# Substitutions in a minibinder against a Halobellus cupin protein

The target is a cupin domain-containing protein from Halobellus, and the sequence used may be just one of its domains.

Target sequence: MGYRVVDTEDVPLAEGRPCELRRLGTAAELSNVAINRFRAEPGEQLPLTYHYHEEQEEAFYVLSGDLSVETPEGTFQVDTGELFAVDPESPQRAYNPADATEDVVVLAIGAPAVDGDAVPYGDE

The site centres on target residues Asp115 to Asp123, a stretch that runs from a loop through a short strand into another loop. Gly16, Arg17, Arg23, Leu48 and Glu54 also contribute. A 69-residue minibinder meets this surface with its second and third helices and a neighbouring loop.

Starting binder sequence: QKFGKLNDEQFEEAYQKVAEEYKDEEDIEIFMHEFYQLLKKLGVSPKNQVKHFKEARPLARELFKKRRQ

Co-folded model of the target and the binder:
């Protein structure tokens, strides 16, 4: 039994990522879900590469700005206040287009919380 | 001619190169990404890049488990 409040500003920035990443779920000691806050400037992408997760389903809730998501079915546009859901084994690359006029801020939720579940797709 | 795949000795050498270069890395996904990039640099075919990536993954999971002890 336990409760925790996590202030995003106290969560360390992940090093070496293509945009700002703060691992809120880890900071809150969640074991069944991953919750990550991303902030991408124009031209930045959220993932290291175009990829799919073998087991994890994932959702991106857009807190501000607009998110683009490249997929084999085409590029989706996800506006502020919308949720984009990704089934396991569904390749995607979420990004902020280089011609965007503002940052995109996204809350990413993944379950189960697994490390190293991503597999590169399309050599990007 | 494109390089097809790594044999066991080549795989071990490539994996250990990344393990040493990124010995202080705490993010397993960055580690795996760098291994994937090394496979491309070595000319491994796209099919075998994914194959070797998946072969390295359990080794990396074990390595990062030890780093957290």
């Amino acid at each position: 039994m336990g409760y925790r409040v996590v202030d995003t500003e106290d969560v360390p920035l992940a090093e070496g990522r293509p945009c700002e990443l703060r691992r809120l779920g880890t900071a809150a000691e969640l074991s069944n879900v991953a919750i990550n806050r991303f902030r991408a400037e124009p031209g930045e992408q959220l993932p290291l590469t175009y990829h799919y997760h073998e087991e994890q389903e994932e959702a991106f809730y857009v807190l501000s700005g607009d998110l683009s998501v490249e997929t084999p079915e085409g590029t989706f546009q996800v506006d502020t206040g919308e949720l984009f859901a990704v089934d396991p084994e569904s390749p995607q690359r979420a990004y902020n287009p280089a011609d965007a006029t503002e940052d995109v801020v996204v809350l990413a939720i993944g379950a189960p919380a697994v490390d190293g579940d991503a597999v590169p797709y399309g050599d990007e | 001619q494109k390089f097809g795949k790594l044999n066991d000795e080549q795989f071990e050498e490539a994996y250990q190169k990344v393990a040493e270069e990124y010995k202080d890395e705490e993010d397993i996904e960055i580690f795996m990404h760098e291994f994937y990039q090394l496979l491309k640099k070595l000319g491994v075919s796209p099919k075998n890049q994914v194959k070797h990536f998946k072969e390295a993954r359990p080794l990396a999971r074990e390595l990062f488990k030890k780093r957290r002890q």

All structures here are computer models, and the binding outcomes are predicted from them, not measured. Each trial alters the working design, meaning the best binder so far. Substitutions are always in the binder, and target residues are identified as such.

## Trial 1: Leucine in place of Asp27

Q: Relative to the starting design, would Leu27 be expected to raise or lower binding?

A: Lower it, most likely, and by a lot. Asp27 sits in a loop and forms salt bridges with target Arg17 and Arg23. With leucine, no reliable bound arrangement emerges, probably because a hydrocarbon side chain cannot satisfy two positive charges. Asp27 stays.

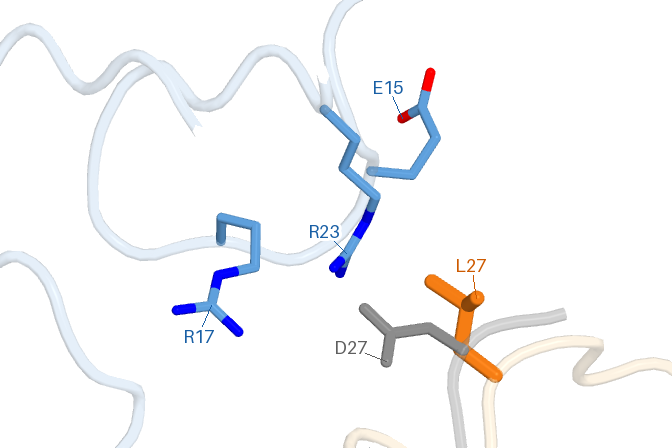
Leucine in place of Asp27 near target Arg17 and Arg23, with the old side chain gray, the new one orange and target residues blue. The close-ups each come from a single predicted structure, whose polar contacts are dashed; only those that persist from model to model count as bonds in the text.

## Trial 2: Tyrosine in place of Phe53 and glutamine in place of Arg57

Q: Would the variant with Tyr53 and Gln57 hurt the binder's grip?

A: No, it is predicted to improve it. Both positions are on the third helix. Phe53 rests against target Pro120; tyrosine keeps that contact, reaches target Ala118 and hydrogen-bonds to its backbone. Glutamine trades arginine's salt bridge with target Glu54 for hydrogen bonds to the backbone of target Gly116 and Ala118.

Elsewhere, binder Glu29 leaves target Arg17 for the target's Gly116 backbone, and binder Lys54 loses its salt bridge with target Glu54. The new backbone bonds plausibly outweigh the lost charge pairs, though neither substitution can be credited alone. Both enter the working design.

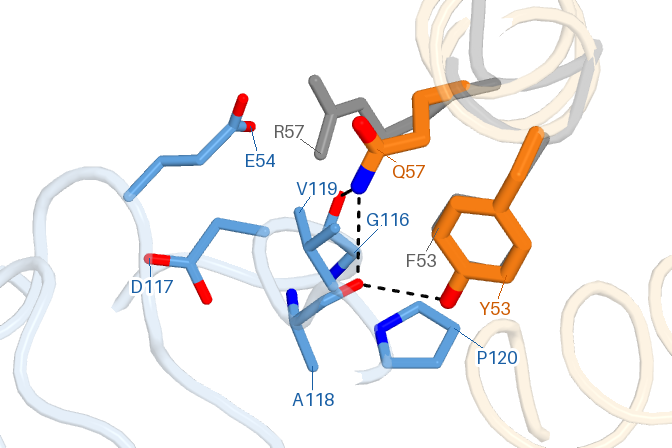
Tyrosine in place of Phe53 and glutamine in place of Arg57, with target Glu54, Gly116, Ala118 and Pro120.

## Trial 3: Lysine in place of Glu29

Q: Is the Lys29 variant a worse binder than the working design?

A: Yes, it is predicted to bind far worse. Glu29, on the second helix, lies near the like charges of target Asp115 and Asp117, so reversing its charge looks attractive. But it also hydrogen-bonds to the backbone of target Gly116 and Asp117. Lysine cannot accept hydrogen bonds as glutamate does, which may be why its complex is too uncertain to interpret. Glu29 is kept.

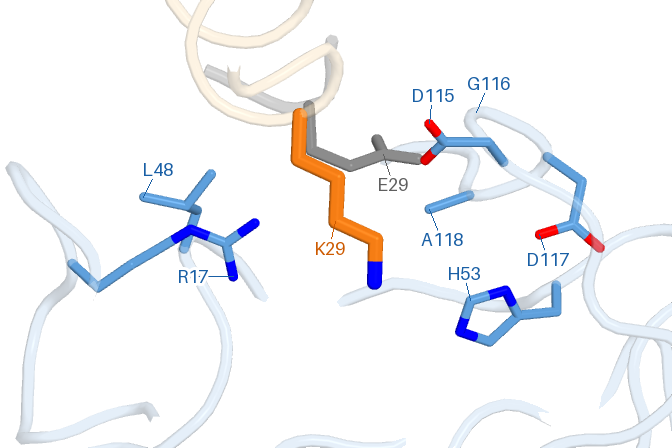
Lysine in place of Glu29, with target Asp115, Gly116 and Asp117.

## Trial 4: Isoleucine in place of Val50

Q: If we swap in Ile50, does the binder hold onto the target any differently?

A: Yes, it is expected to hold on better. Val50, on the third helix, only grazes target Val119 and Pro120. Isoleucine is one carbon larger and nestles against both, probably filling a small hydrophobic gap. Binder Tyr53 now also touches target Val119, and binder Gln57 gains a hydrogen bond to target Glu54. Ile50 joins the working design.

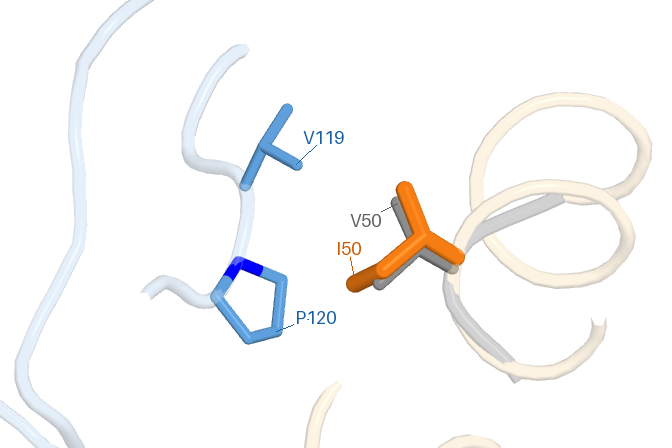
Isoleucine in place of Val50, with target Val119 and Pro120.

## Trial 5: Histidine in place of Tyr36 and lysine in place of Gln57

Q: Would His36 with Lys57 be expected to raise or lower binding?

A: Lower it, most likely. On the second helix, histidine keeps tyrosine's contact with target Pro120 but loses its hydrogen bond to target Asp123. Lysine forms a salt bridge with target Glu54 and bonds to the backbone from target Gly116 to Ala118. These contacts look favorable and do not readily explain the decline. Neither substitution is kept.

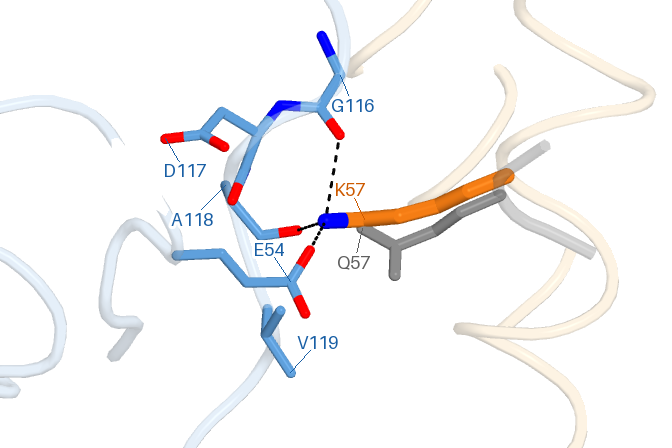
Lysine in place of Gln57, with target Glu54, Gly116, Asp117 and Ala118.

## Trial 6: Tyrosine in place of Glu29 and arginine in place of Tyr36

Q: Would the variant with Tyr29 and Arg36 hurt the binder's grip?

A: Yes, it should weaken predicted binding greatly. Tyr29 preserves glutamate's backbone bonds and adds contact with target Ala118. Arg36 stays against target Pro120 but bonds to the target's Gly122 backbone instead of Asp123. Meanwhile, binder Lys40 loses its salt bridge with target Asp123, and binder Tyr53 stops packing against target Ala118 and Val119. These indirect losses may outweigh the gains, and the pair is dropped.

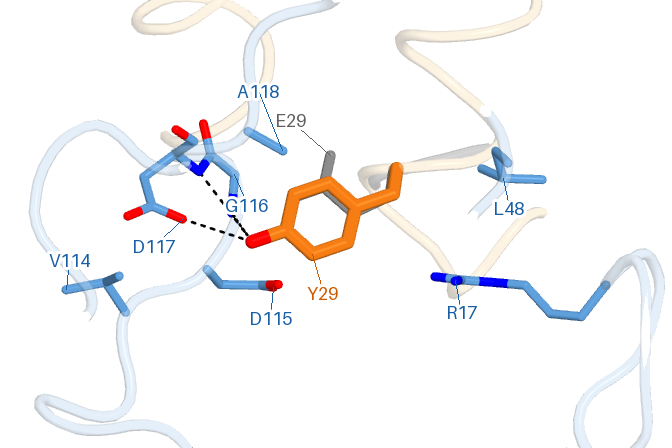
Tyrosine in place of Glu29, with target Gly116, Asp117 and Ala118.

## Trial 7: Serine in place of Glu29 and valine in place of Tyr36

Q: Is the binder worse with Ser29 and Val36 than the working design is?

A: Yes, far worse in the prediction, with no dependable docking. Serine may be too short to reach the target's Gly116 and Asp117 backbone, and valine cannot hydrogen-bond to target Asp123. Either could contribute, and the working design stands.

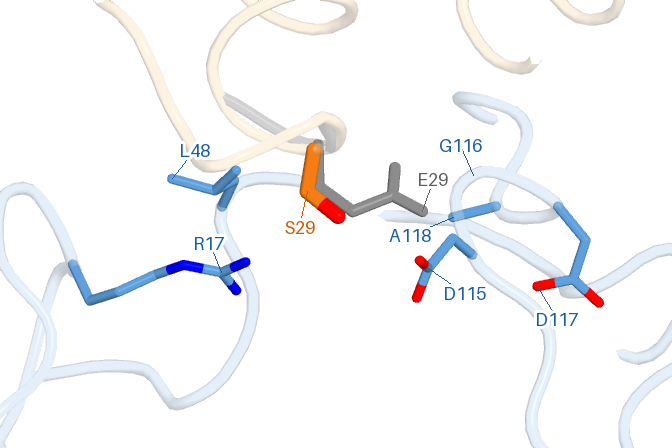
Serine in place of Glu29, with target Gly116 and Asp117.

## Trial 8: Threonine in place of Glu29

Q: If we swap in Thr29, does the binder hold on any differently?

A: Yes, its modelled hold weakens. Threonine gives up the backbone bonds to target Gly116 and Asp117 and leans on target Arg17 and Leu48, while binder Ile30 loses contact with that leucine. Removing a like charge apparently does not repay these losses. Glu29 remains.

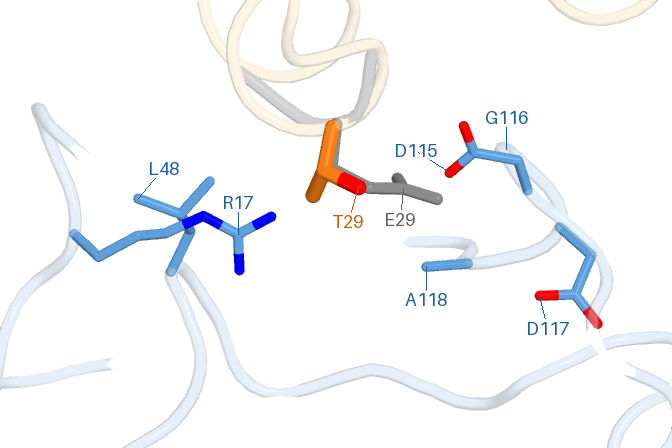
Threonine in place of Glu29, with target Arg17, Leu48, Gly116 and Asp117.

## Trial 9: Methionine in place of Tyr53 and alanine in place of Gln57

Q: Would Met53 with Ala57 be expected to raise or lower binding?

A: Lower it sharply, most likely. Methionine retains only the contact with target Pro120, and alanine just brushes target Gly116. The hydrogen bonds from both positions to the target backbone vanish, and a restored salt bridge between binder Lys54 and target Glu54 seems poor compensation. Both substitutions are discarded.

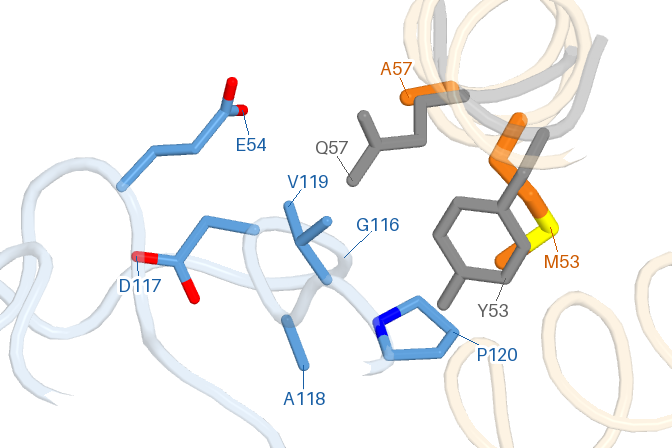
Methionine in place of Tyr53 and alanine in place of Gln57, with target Gly116, Ala118 and Pro120.

## Trial 10: Serine in place of His33 and histidine in place of Gln57

Q: Would the variant with Ser33 and His57 hurt the binder's grip?

A: Yes, a large loss of binding is predicted. His33, on the second helix, lies against target Leu48, which serine hardly reaches. His57 keeps the backbone bond to target Gly116 but loses the bonds to target Ala118 and Glu54. Binder Glu29 also abandons its backbone bonds for target Arg17. Thinner packing and fewer hydrogen bonds may both matter, and neither change is adopted.

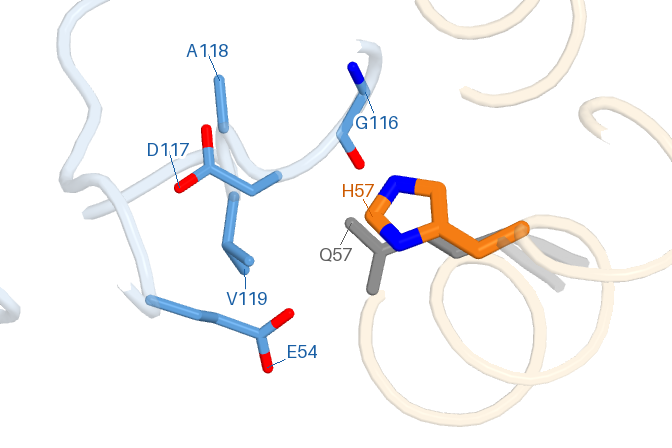
Histidine in place of Gln57, with target Glu54, Gly116 and Ala118.

## Trial 11: Lysine in place of His33

Q: Is the Lys33 variant a worse binder than the working design?

A: Yes, it is expected to bind much worse, and its position on the target is uncertain. Histidine's flat ring probably suits the nonpolar target Leu48 better than a flexible, charged chain does. His33 stays.

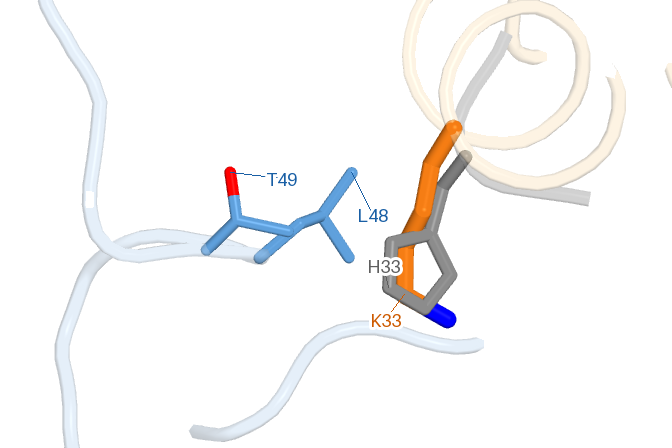
Lysine in place of His33, with target Leu48 and Thr49.

## Trial 12: Serine in place of Tyr53 and lysine in place of Arg68

Q: If we swap in Ser53 and Lys68, does the binder hold on any differently?

A: Yes, its predicted hold is far weaker, and no convincing complex emerges. Serine lacks the ring that covers target Ala118 to Pro120. Lysine keeps the charge of Arg68, which pairs with target Asp115 from the third helix, but has less reach. Serine is the more drastic change, though the effects cannot be separated. Neither is retained.

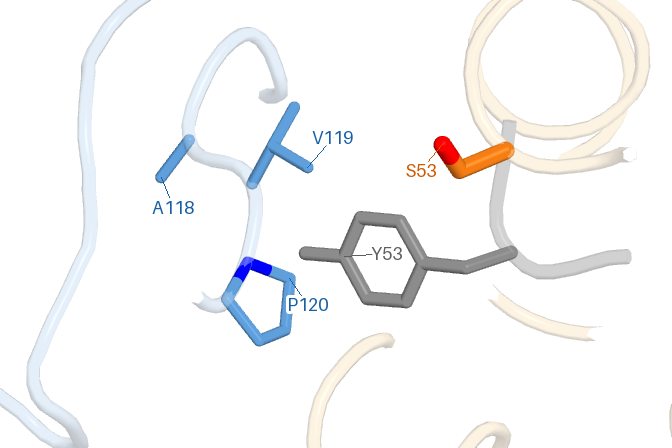
Serine in place of Tyr53, laid onto the working design's pose, with target Ala118, Val119 and Pro120.

## Trial 13: Asparagine in place of Ile28 and tryptophan in place of Tyr53

Q: Would Asn28 with Trp53 be expected to raise or lower binding?

A: Lower it greatly, most likely, with the binder's placement left in doubt. Ile28, on the second helix, packs against target Asp115 and Gly116, a role that polar asparagine may fill poorly. Tryptophan is bulkier than tyrosine and has no hydroxyl for the target's Ala118 backbone. The working design is unchanged.

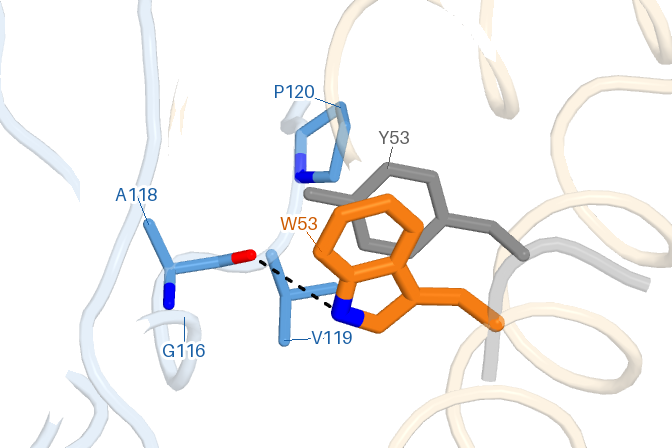
Tryptophan in place of Tyr53, with target Ala118, Val119 and Pro120.

## Trial 14: Histidine in place of Tyr36

Q: Would His36 on its own hurt the binder's grip?

A: No, predicted binding holds about steady. The ring still meets target Pro120, and the lost hydrogen bond to target Asp123 appears dispensable. This points to Lys57, alone or in combination, as the source of the decline in trial 5. With no clear gain, Tyr36 stays.

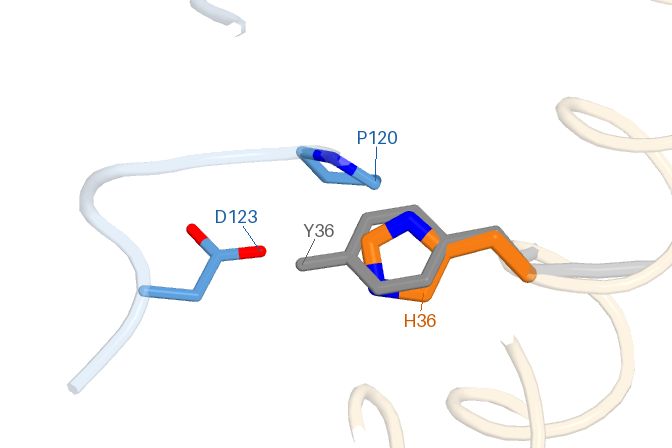
Histidine in place of Tyr36, with target Pro120 and Asp123.

## Trial 15: Phenylalanine in place of Ile30 and histidine in place of Lys40

Q: Is the binder worse with Phe30 and His40 than the working design is?

A: Yes, the prediction is far weaker binding and no settled arrangement. Both positions are on the second helix. Phenylalanine may crowd the space Ile30 fills against target Gly16 and Leu48, while mostly neutral histidine is a poor stand-in for lysine's salt bridge with target Asp123. The pair is set aside.

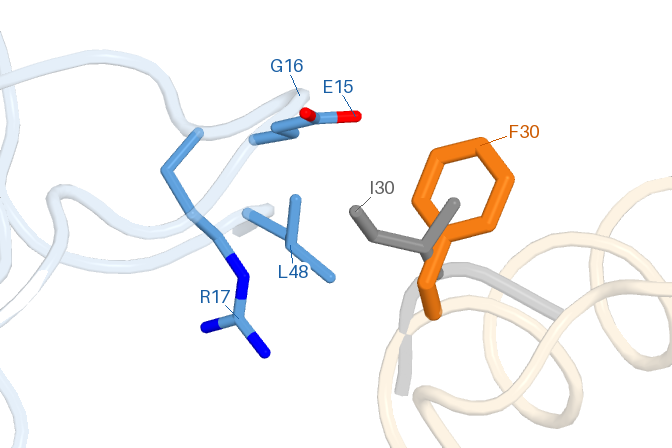
Phenylalanine in place of Ile30, with target Gly16 and Leu48.

## Trial 16: Valine in place of Glu29

Q: If we swap in Val29, does the binder hold on any differently?

A: Yes, it is expected to lose much of its hold. Like threonine, valine trades the backbone bonds for contact with target Arg17 and Leu48, and binder Ile30 parts from that leucine. Binder Gln57 also loses its bond to target Glu54, which may help explain the larger drop. Glu29 is retained.

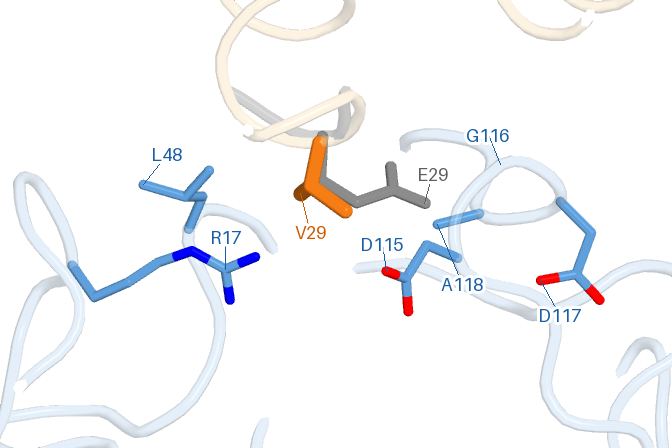
Valine in place of Glu29, with target Arg17, Leu48, Gly116 and Asp117.

## Trial 17: Tryptophan in place of Arg61

Q: Would Trp61 be expected to raise or lower binding?

A: Lower it steeply, most likely. Arg61, on the third helix, hydrogen-bonds to the backbone of target Gly116. The variant yields no trustworthy complex, perhaps because a bulky, neutral ring suits this acidic loop less well than a flexible, positive donor. Arg61 stays.

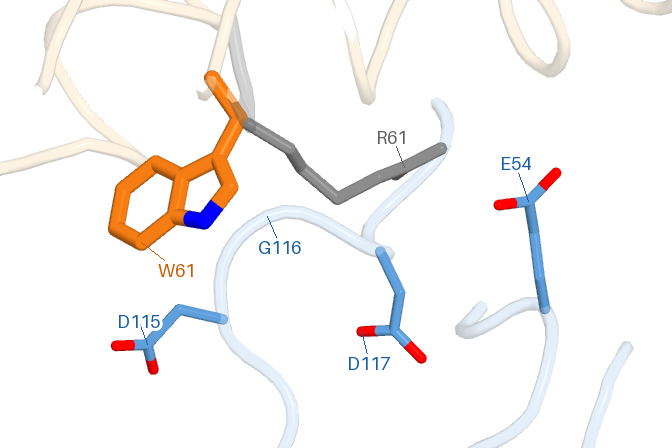
Tryptophan in place of Arg61, with target Asp115, Gly116 and Asp117.

## Trial 18: Valine in place of His33 and phenylalanine in place of Tyr36

Q: Would the variant with Val33 and Phe36 hurt the binder's grip?

A: Yes, predicted binding falls a long way, and the binding mode is unclear. Phenylalanine keeps a ring for target Pro120 and forfeits a hydrogen bond that seemed dispensable in trial 14. Suspicion therefore falls on valine, which may be too short for target Leu48, although it is not tested alone. Both are dropped.

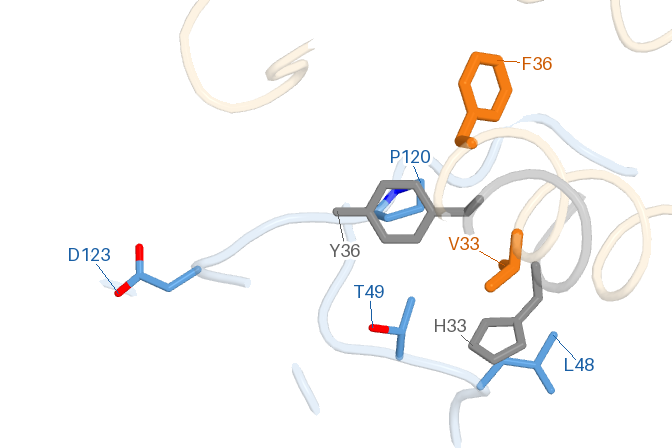
Valine in place of His33 and phenylalanine in place of Tyr36, with target Leu48, Pro120 and Asp123.

## Trial 19: Isoleucine in place of Pro46 and alanine in place of Gln57

Q: Is the binder worse with Ile46 and Ala57 than the working design is?

A: Yes, it is predicted to bind far worse, with no credible placement. Pro46 scarcely meets target Asp123 but may help shape the start of the third helix. Alanine cannot make glutamine's bonds to target Glu54, Gly116 and Ala118. Either change could be responsible, and neither is kept.

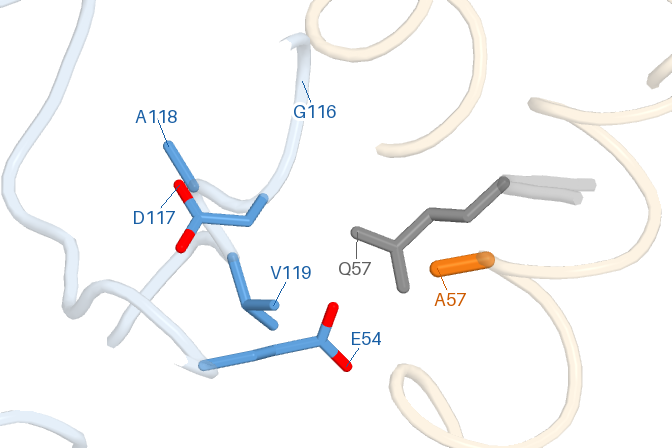
Alanine in place of Gln57, with target Glu54, Gly116 and Ala118.

## The final design

The best design is the one from trial 4, with isoleucine in place of Val50, tyrosine in place of Phe53 and glutamine in place of Arg57. It is predicted to bind far better than the starting design, and its interface is modelled with confidence.

Final binder sequence: QKFGKLNDEQFEEAYQKVAEEYKDEEDIEIFMHEFYQLLKKLGVSPKNQIKHYKEAQPLARELFKKRRQ

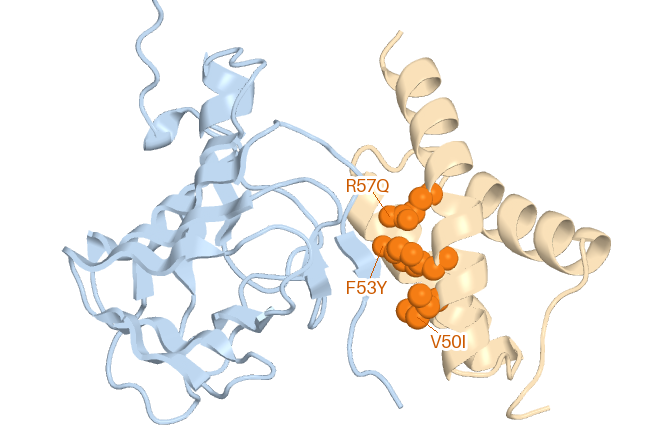
The final complex, with the target pale blue, the binder pale orange and the side chains that differ from the start as orange spheres.

## What this target wants from a binder

The predictions favor hydrogen bonds to the target's backbone from Gly116 to Ala118, supplied by binder Glu29, Tyr53, Gln57 and Arg61. They also favor snug packing: binder Ile50 and Tyr53 on target Val119 and Pro120, and binder His33 on target Leu48. Binder position 36 accepts either a tyrosine or a histidine ring against target Pro120.

Around this core, the models favor an acidic residue at binder position 27, facing target Arg17 and Arg23. Binder Ile28 and Ile30 add packing, and binder Lys40 and Arg68 pair with target Asp123 and Asp115 respectively, though these residues are changed only alongside others.

The predictions argue against trading backbone hydrogen bonds for hydrophobic contact, or putting lysine at binder position 33 or tryptophan at 61. They also caution against choosing by charge alone: binder Glu29 outperforms every replacement tried despite its acidic neighbour on the target, and the best design has neutral glutamine at position 57, where arginine or lysine would form a salt bridge.